The target was a tetratricopeptide repeat protein from an unclassified Nostoc.

Target sequence: MTYAQCCLALIKSCAGSREDAFELAENAFSTMSSSSRVTLWGIGHSLVNLSLTYKNLGNLKKSFELCQRAIFHAEENNFTQIKAKARSCLAVLYREQGEFTTALFYHLEAIEILDKIGAKSDLAEAYYQRGLTYQRMGEIDRSRENFGQAIALFNEMQAPRQVEKIEAAMEYFET

Starting minibinder sequence: SDEDEEENEEFEEVMEEIFEILKEIIKNQPDSEEFEKLLEEFEDLLEEFKNGNFAVKDELYSVLDEIKDKYIPI

Structure prediction before any mutation:
Amino acid sequence: MTYAQCCLALIKSCAGSREDAFELAENAFSTMSSSSRVTLWGIGHSLVNLSLTYKNLGNLKKSFELCQRAIFHAEENNFTQIKAKARSCLAVLYREQGEFTTALFYHLEAIEILDKIGAKSDLAEAYYQRGLTYQRMGEIDRSRENFGQAIALFNEMQAPRQVEKIEAAMEYFET
Amino acid sequence: SDEDEEENEEFEEVMEEIFEILKEIIKNQPDSEEFEKLLEEFEDLLEEFKNGNFAVKDELYSVLDEIKDKYIPI
Repeated sequence: MTYAQCCLALIKSCAGSREDAFELAENAFSTMSSSSRVTLWGIGHSLVNLSLTYKNLGNLKKSFELCQRAIFHAEENNFTQIKAKARSCLAVLYREQGEFTTALFYHLEAIEILDKIGAKSDLAEAYYQRGLTYQRMGEIDRSRENFGQAIALFNEMQAPRQVEKIEAAMEYFET
Repeated sequence: SDEDEEENEEFEEVMEEIFEILKEIIKNQPDSEEFEKLLEEFEDLLEEFKNGNFAVKDELYSVLDEIKDKYIPI
């Protein structure tokens, strides 16, 4: 139940229904805190989805808090994929603050884990996000390398809308 | 139990709302035959859930995750 609500909130945050996404995120967060029906695995993924939702809504403080909770939860329960996804989100948040060295540290940690466990979709997204960080830093060659890795993975998955997203980012080198 | 029935009704309502959003998204992605097939699978699984086959819940999440990964940039 909570995971379904977090999935809906994330989708609405991407589809442009920001007020609805915000209300859903607040409800899911409240429900997750009081519900005994959510598995430890479900809690971990819900924290990641809520973190991404708040990031999309522009609440970086809440996103950061939820990312850190997801990492702690994943470490307590040995949920390797959840930890890597949360670290990738944390890297994005540090990029948004202009903390590029810290962002690159978390990008590398997430990518190494995601590659090792074969989480292809998450790995492709992590490469894309590191490409954006290098782009913000003016490191054009490294940015293109990372975008190329993400495109290759998304093509293997037959994910054309994700490839289009990356190609659009490559055409604009604005910080 | 009454709690299980209430939880299943809430899950159904959330998944119905997700389905409606996905139908709007696909309108903006013409020539997406695989997306159409995944959306049909989602609809079929949701119909099975509505008819009392609650075991398809995990399959619904799996199909949703594939749609998100391929067709919903975050």

All structures and binding outcomes were computed, and none was confirmed by experiment.

## Trial 1

The predicted outcome of p.Ile74Asn was a large loss in target engagement. Ile74, at the binder's C-terminus, had packed against target Cys14, whereas the polar asparagine only grazed it and nearby residues. Binder Asp69 also moved close to the like-charged target Asp122, so repulsion may have compounded the poorer packing.

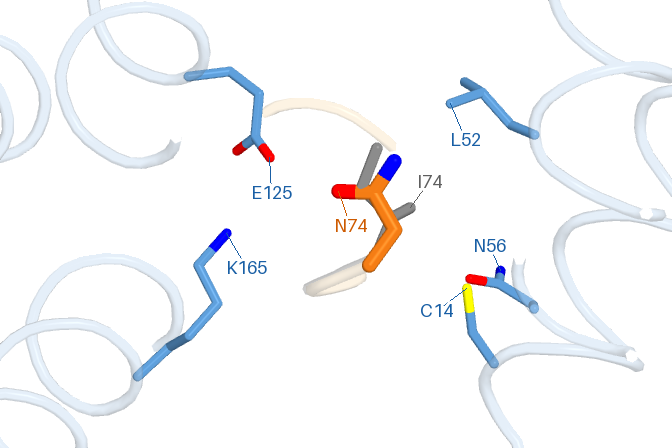
p.Ile74Asn near target Cys14, Leu52 and Asn56, with the old side chain gray, the new one orange and target residues blue. Only one of the repeated predictions is pictured each time, with dashes for its possible hydrogen bonds; some don't hold up in repeat predictions, and the text doesn't count them.

## Trial 2

All told, the p.Asp65Met + p.Asp69Leu variant was predicted to bind more weakly. In binder helix 3, Met65 merely brushed target Tyr3 and Cys7. Leu69 packed against target Phe154 and Met157 but gave up the aspartate's hydrogen bond to target Ser121, possibly a poor exchange.

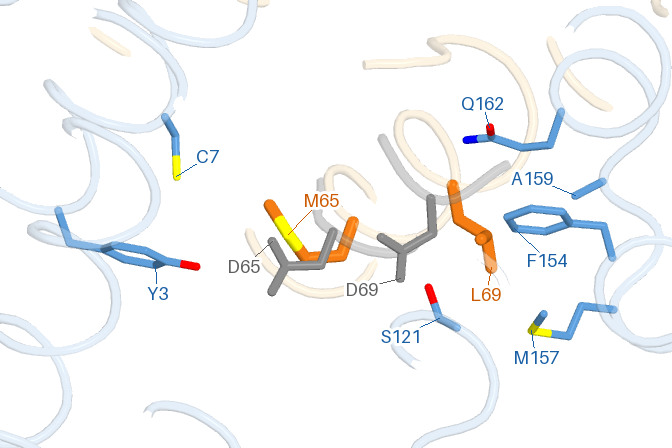
p.Asp65Met + p.Asp69Leu with target Tyr3, Cys7, Ser121, Phe154 and Met157.

## Trial 3

When p.Gln29Trp was introduced, predicted binding weakened. This binder loop position lay against target Arg161 before and after, so the larger ring found no new partner. Helix 1 lost packing against target Gln5 and Arg37, for reasons the contacts did not reveal.

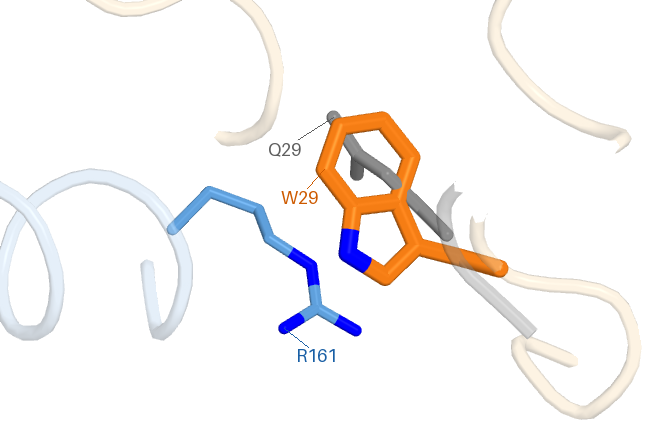
p.Gln29Trp beside target Arg161.

## Trial 4

For p.Asp69Lys + p.Tyr71His + p.Ile74Asn, the computed verdict was severe impairment. The original residues had contacted target Ser121, Pro160 and Arg161, and Cys14, respectively. The variant could not be placed reliably on the target, leaving its contacts and the cause unknown.

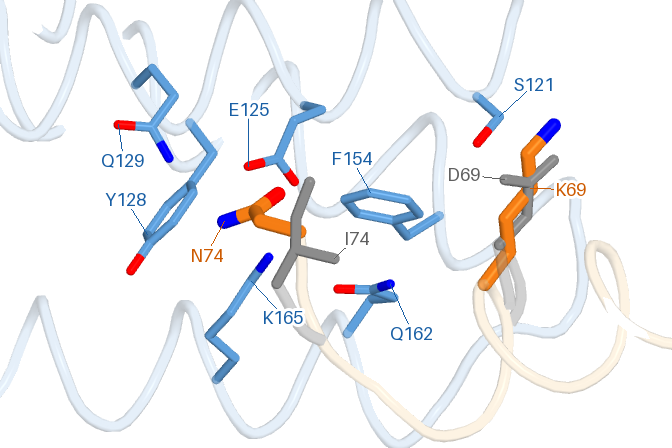
p.Asp69Lys and p.Ile74Asn, overlaid on the incumbent's pose, with target Ser121, Glu125, Gln162 and Lys165.

## Trial 5

Following p.Ile18Phe, predicted binding was reduced. Ile18, in binder helix 1, had packed against target Leu8, and phenylalanine also reached Ala4, Cys7 and Ile11. However, binder Phe11 lost contact with target Ala4, and binder Val14 with target Leu8, suggesting that the ring displaced its neighbours.

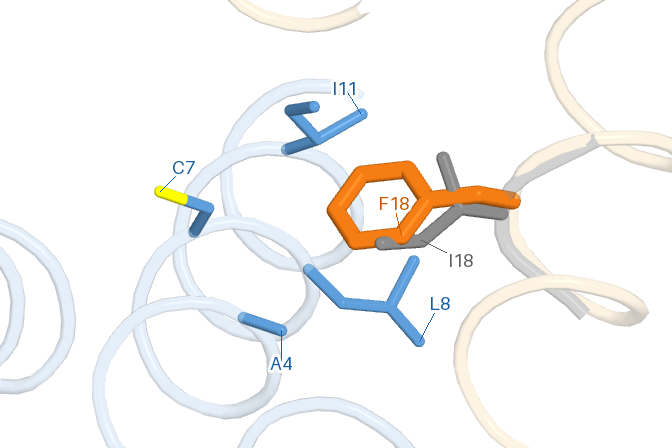
p.Ile18Phe among target Ala4, Cys7, Leu8 and Ile11.

## Trial 6

The model estimated that p.Glu17Ala left binding about the same. Alanine kept this helix 1 position against target Leu8 but lost the packing and salt bridge with target Lys12. That ion pair appeared dispensable, as solvent-exposed ones often are.

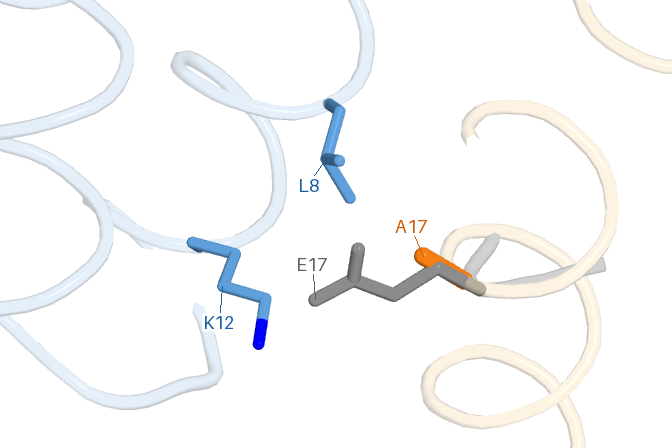
p.Glu17Ala with target Leu8 and Lys12.

## Trial 7

The predicted outcome of p.Glu10Leu + p.Ile21Trp + p.Ile74Lys was a large loss. In helix 1, Leu10 remained against target Met1, and Trp21 extended from target Lys12 to Ala15 and Ser17. Lys74 no longer packed against target Cys14 and sat loosely near target Lys165. Bulk at 21 or charge at 74 may have hurt, but neither was tested alone.

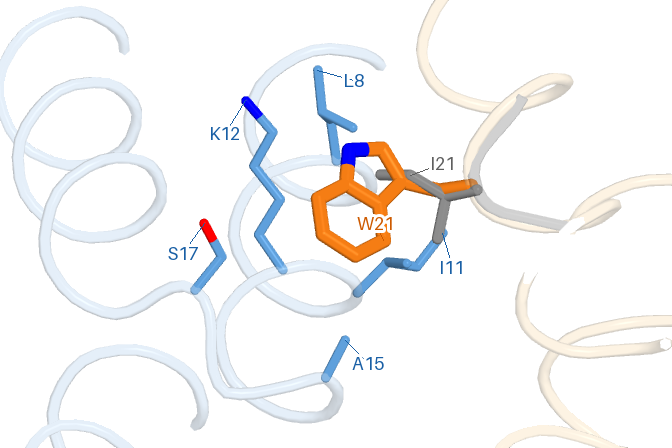
p.Ile21Trp with target Lys12, Ala15 and Ser17.

## Trial 8

All told, the p.Glu3Gln variant was predicted to bind about as well as the incumbent. Near the start of helix 1, glutamine turned a marginal contact with target Arg37 into a hydrogen bond. Binder Glu7 stopped packing against that arginine, perhaps cancelling the benefit.

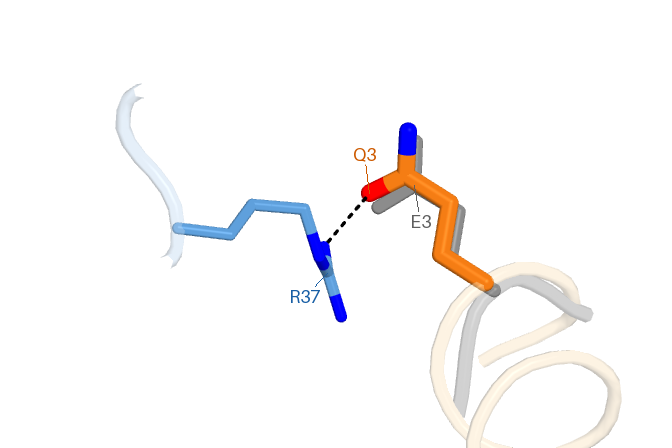
p.Glu3Gln beside target Arg37.

## Trial 9

When p.Tyr61Glu + p.Leu64Phe was introduced into helix 3, predicted binding weakened sharply. Tyr61 had packed against target Tyr3 and Ala4 and hydrogen-bonded to the Ala4 backbone; glutamate retained only Tyr3. Phe64 added target Ile11 to the leucine's contact with Cys7. Either replacing an aromatic with a charge or crowding position 64 could have been responsible.

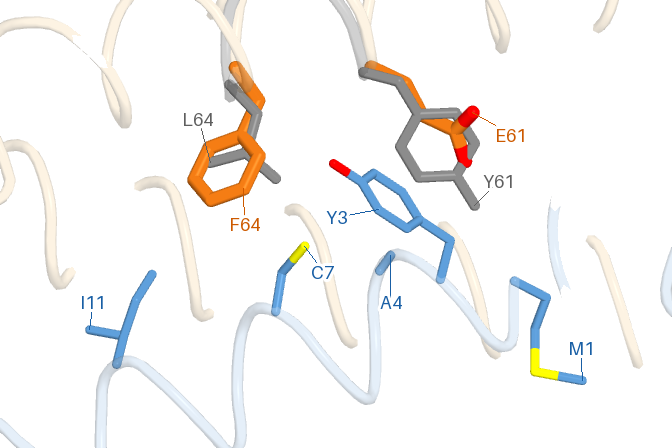
p.Tyr61Glu + p.Leu64Phe with target Tyr3, Ala4, Cys7 and Ile11.

## Trial 10

For p.Glu10Met + p.Lys70Tyr, the computed verdict was impairment. Met10 and, in helix 3, Tyr70 kept their predecessors' respective partners, target Met1 and Ala159. Binder Tyr71 lost packing against target Pro160, and binder Pro73 against target Arg161, so the new ring may have disturbed the C-terminal segment.

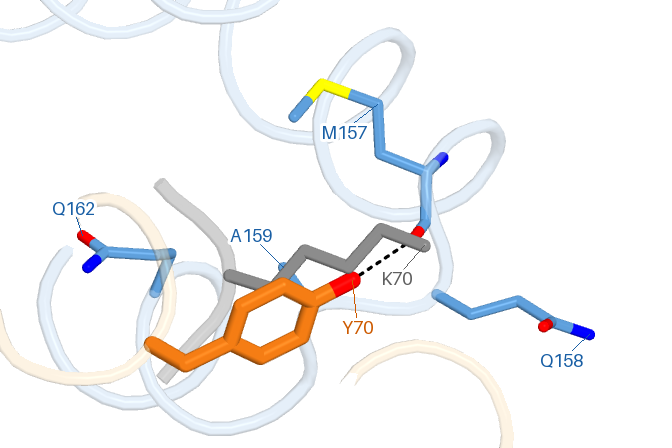
p.Lys70Tyr with target Met157, Gln158, Ala159 and Gln162.

## Trial 11

Following p.Ile21Val + p.Lys68Met + p.Ile74Asn, predicted binding was enhanced, and this variant became the incumbent. In helix 3, Lys68 had packed only against target Ile11, whereas Met68 also covered Cys7 and Leu10. Val21 eased away from target Lys12, and Asn74 again made only glancing contacts.

Because p.Ile74Asn alone had fared badly, the gain probably arose from the other substitutions or their combination. A flexible, uncharged methionine plausibly suited this hydrophobic patch, although its effect was not isolated.

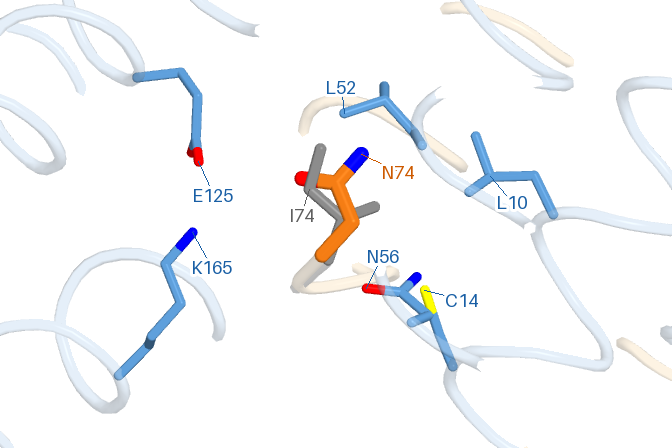
p.Ile74Asn with target Leu10, Cys14, Leu52 and Asn56.

## Trial 12

The model estimated that p.Gln29Asp did not appreciably change binding. Aspartate kept the loop's packing against target Arg161 and added a salt bridge, whose benefit may have been offset by the cost of shedding water from both charges. The incumbent retained Gln29.

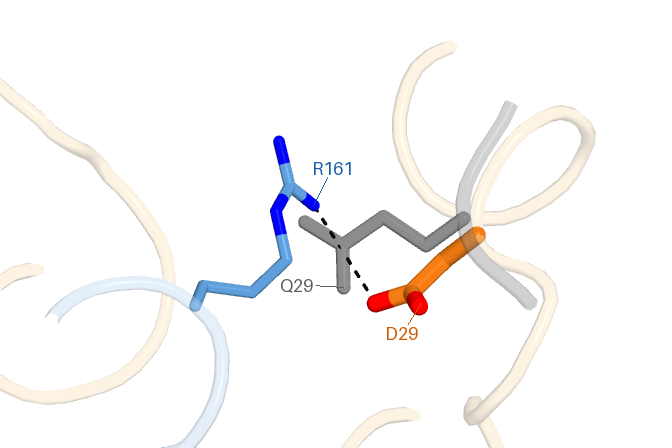
p.Gln29Asp beside target Arg161.

## Trial 13

The predicted outcome of p.Val14Thr + p.Asp65Glu + p.Lys70Asn was a loss. In helix 1, Thr14 preserved contacts with target Ala4, Gln5 and Leu8 but brought a hydroxyl to a largely nonpolar surface. Glu65 kept the aspartate's hydrogen bond to target Tyr3 and added packing. Asn70 lost the lysine's packing against target Ala159 and hydrogen bond to the target Met157 backbone, while its own backbone bonded to target Gln162. The changes at 14 and 70 seemed the likelier liabilities.

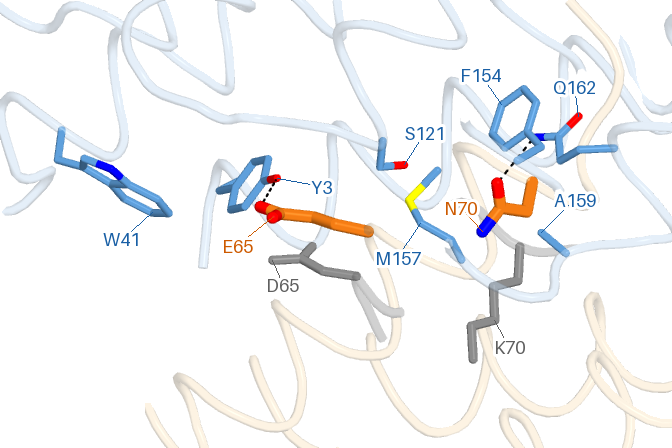
p.Asp65Glu and p.Lys70Asn with target Tyr3, Met157, Ala159 and Gln162.

## Trial 14

All told, the p.Glu10Lys + p.Tyr71His variant was predicted to bind more strongly, and it replaced the incumbent. Lys10 still packed against target Met1, and His71, like the tyrosine, only skimmed target Gln158, Pro160 and Arg161. Binder Glu7 traded its salt bridge with target Arg37 for a hydrogen bond to the target Met1 backbone. These small shifts did not clearly explain the gain.

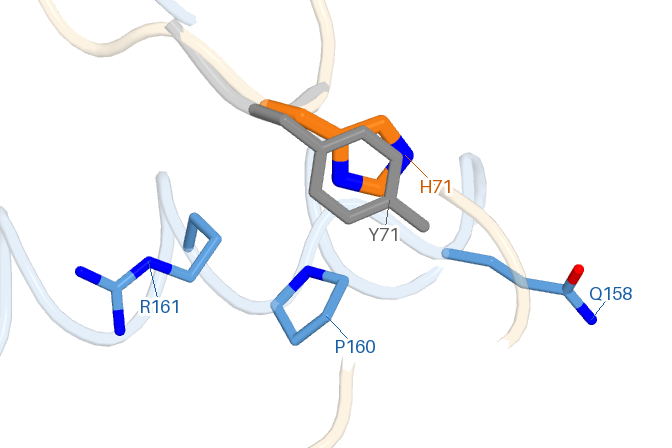
p.Tyr71His with target Gln158, Pro160 and Arg161.

## Trial 15

When p.Pro73Tyr was introduced, predicted binding weakened greatly. Pro73, in the binder's C-terminal loop, had rested against target Arg161 and Lys165. Tyrosine instead packed against target Leu10, Asn49 and Leu52, hydrogen-bonding to Asn49, while binder Asp69 lost packing against target Ser121. Proline's constrained backbone may have held the tail in a more favorable position.

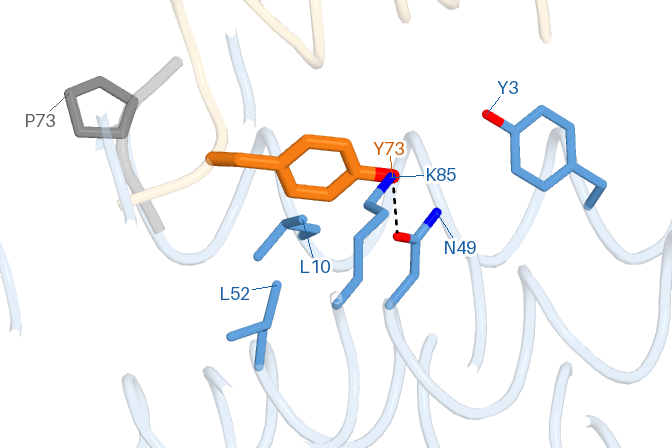
p.Pro73Tyr, with the previous binder overlaid on the new pose, near target Leu10, Asn49 and Leu52.

## Trial 16

For p.Lys10Ile + p.Ile18Tyr + p.Pro73Met, the computed verdict was severe impairment. The replaced residues had contacted target Met1, Leu8, and Arg161 and Lys165, respectively. No dependable binding mode emerged, so the contacts offered no explanation, although an aromatic at 18 and removal of Pro73 had each been unfavorable before.

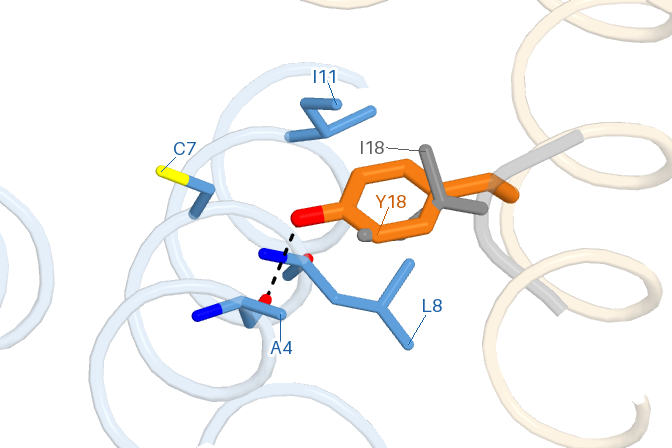
p.Ile18Tyr with target Ala4, Cys7, Leu8 and Ile11.

## Trial 17

Following p.Asp65Glu, predicted binding was enhanced, and the substitution was kept. Both acids packed against and hydrogen-bonded to target Tyr3, but binder Tyr61 switched its hydrogen bond from the backbone of target Met1 to that of Ala4. The extra methylene may have let helix 3 seat better. This result also suggested that Glu65 had not caused the loss in trial 13.

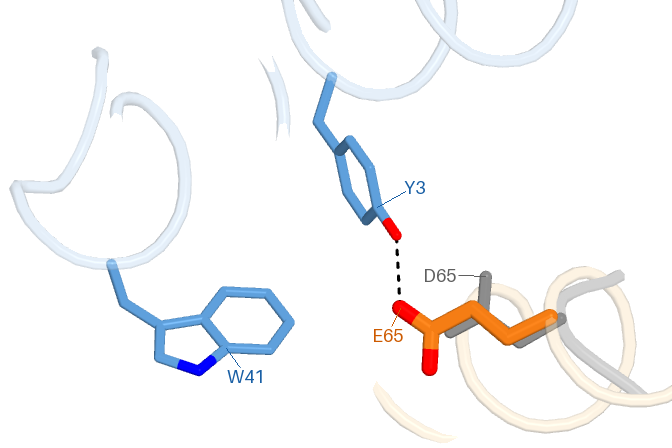
p.Asp65Glu with target Tyr3 and Trp41.

## Final design

The best design carried p.Glu10Lys + p.Ile21Val + p.Asp65Glu + p.Lys68Met + p.Tyr71His + p.Ile74Asn. It was predicted to bind far better than the starting design, with a confidently modelled interface.

Final sequence: SDEDEEENEKFEEVMEEIFEVLKEIIKNQPDSEEFEKLLEEFEDLLEEFKNGNFAVKDELYSVLEEIMDKHIPN

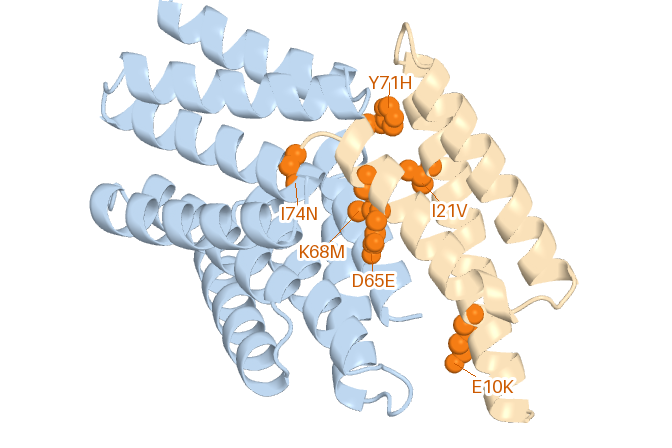
The final complex, with the target pale blue, the binder pale orange and side chains differing from the start as orange spheres.

## What the predictions favored

The predictions favored close nonpolar packing on the target's N-terminal helix. Binder Phe11, Val14 and Ile18 covered target Ala4, Gln5 and Leu8, while binder Leu64 and Met68 met target Cys7, with Met68 also reaching Leu10 and Ile11. Around target Tyr3 and Ala4, the preferred arrangement was a tyrosine at binder position 61 and a glutamate at 65, each combining packing with a hydrogen bond.

At a second patch, the favored designs kept binder Asp69 as a hydrogen-bond partner for target Ser121, the long side chain of Lys70 against target Met157 and Ala159, and the rigid Pro73 against target Arg161 and Lys165. Binder Asn74 packed against target Cys14 in the final model but was unfavorable when introduced alone.

The predictions argued against aromatic replacements at binder positions 18, 29 and 73, and less directly at 21, 64 and 70, where they were tested only in combinations. Adding or removing peripheral polar contacts at binder positions 3, 17 and 29 made little difference. New contacts that came at the expense of established packing were generally a poor trade.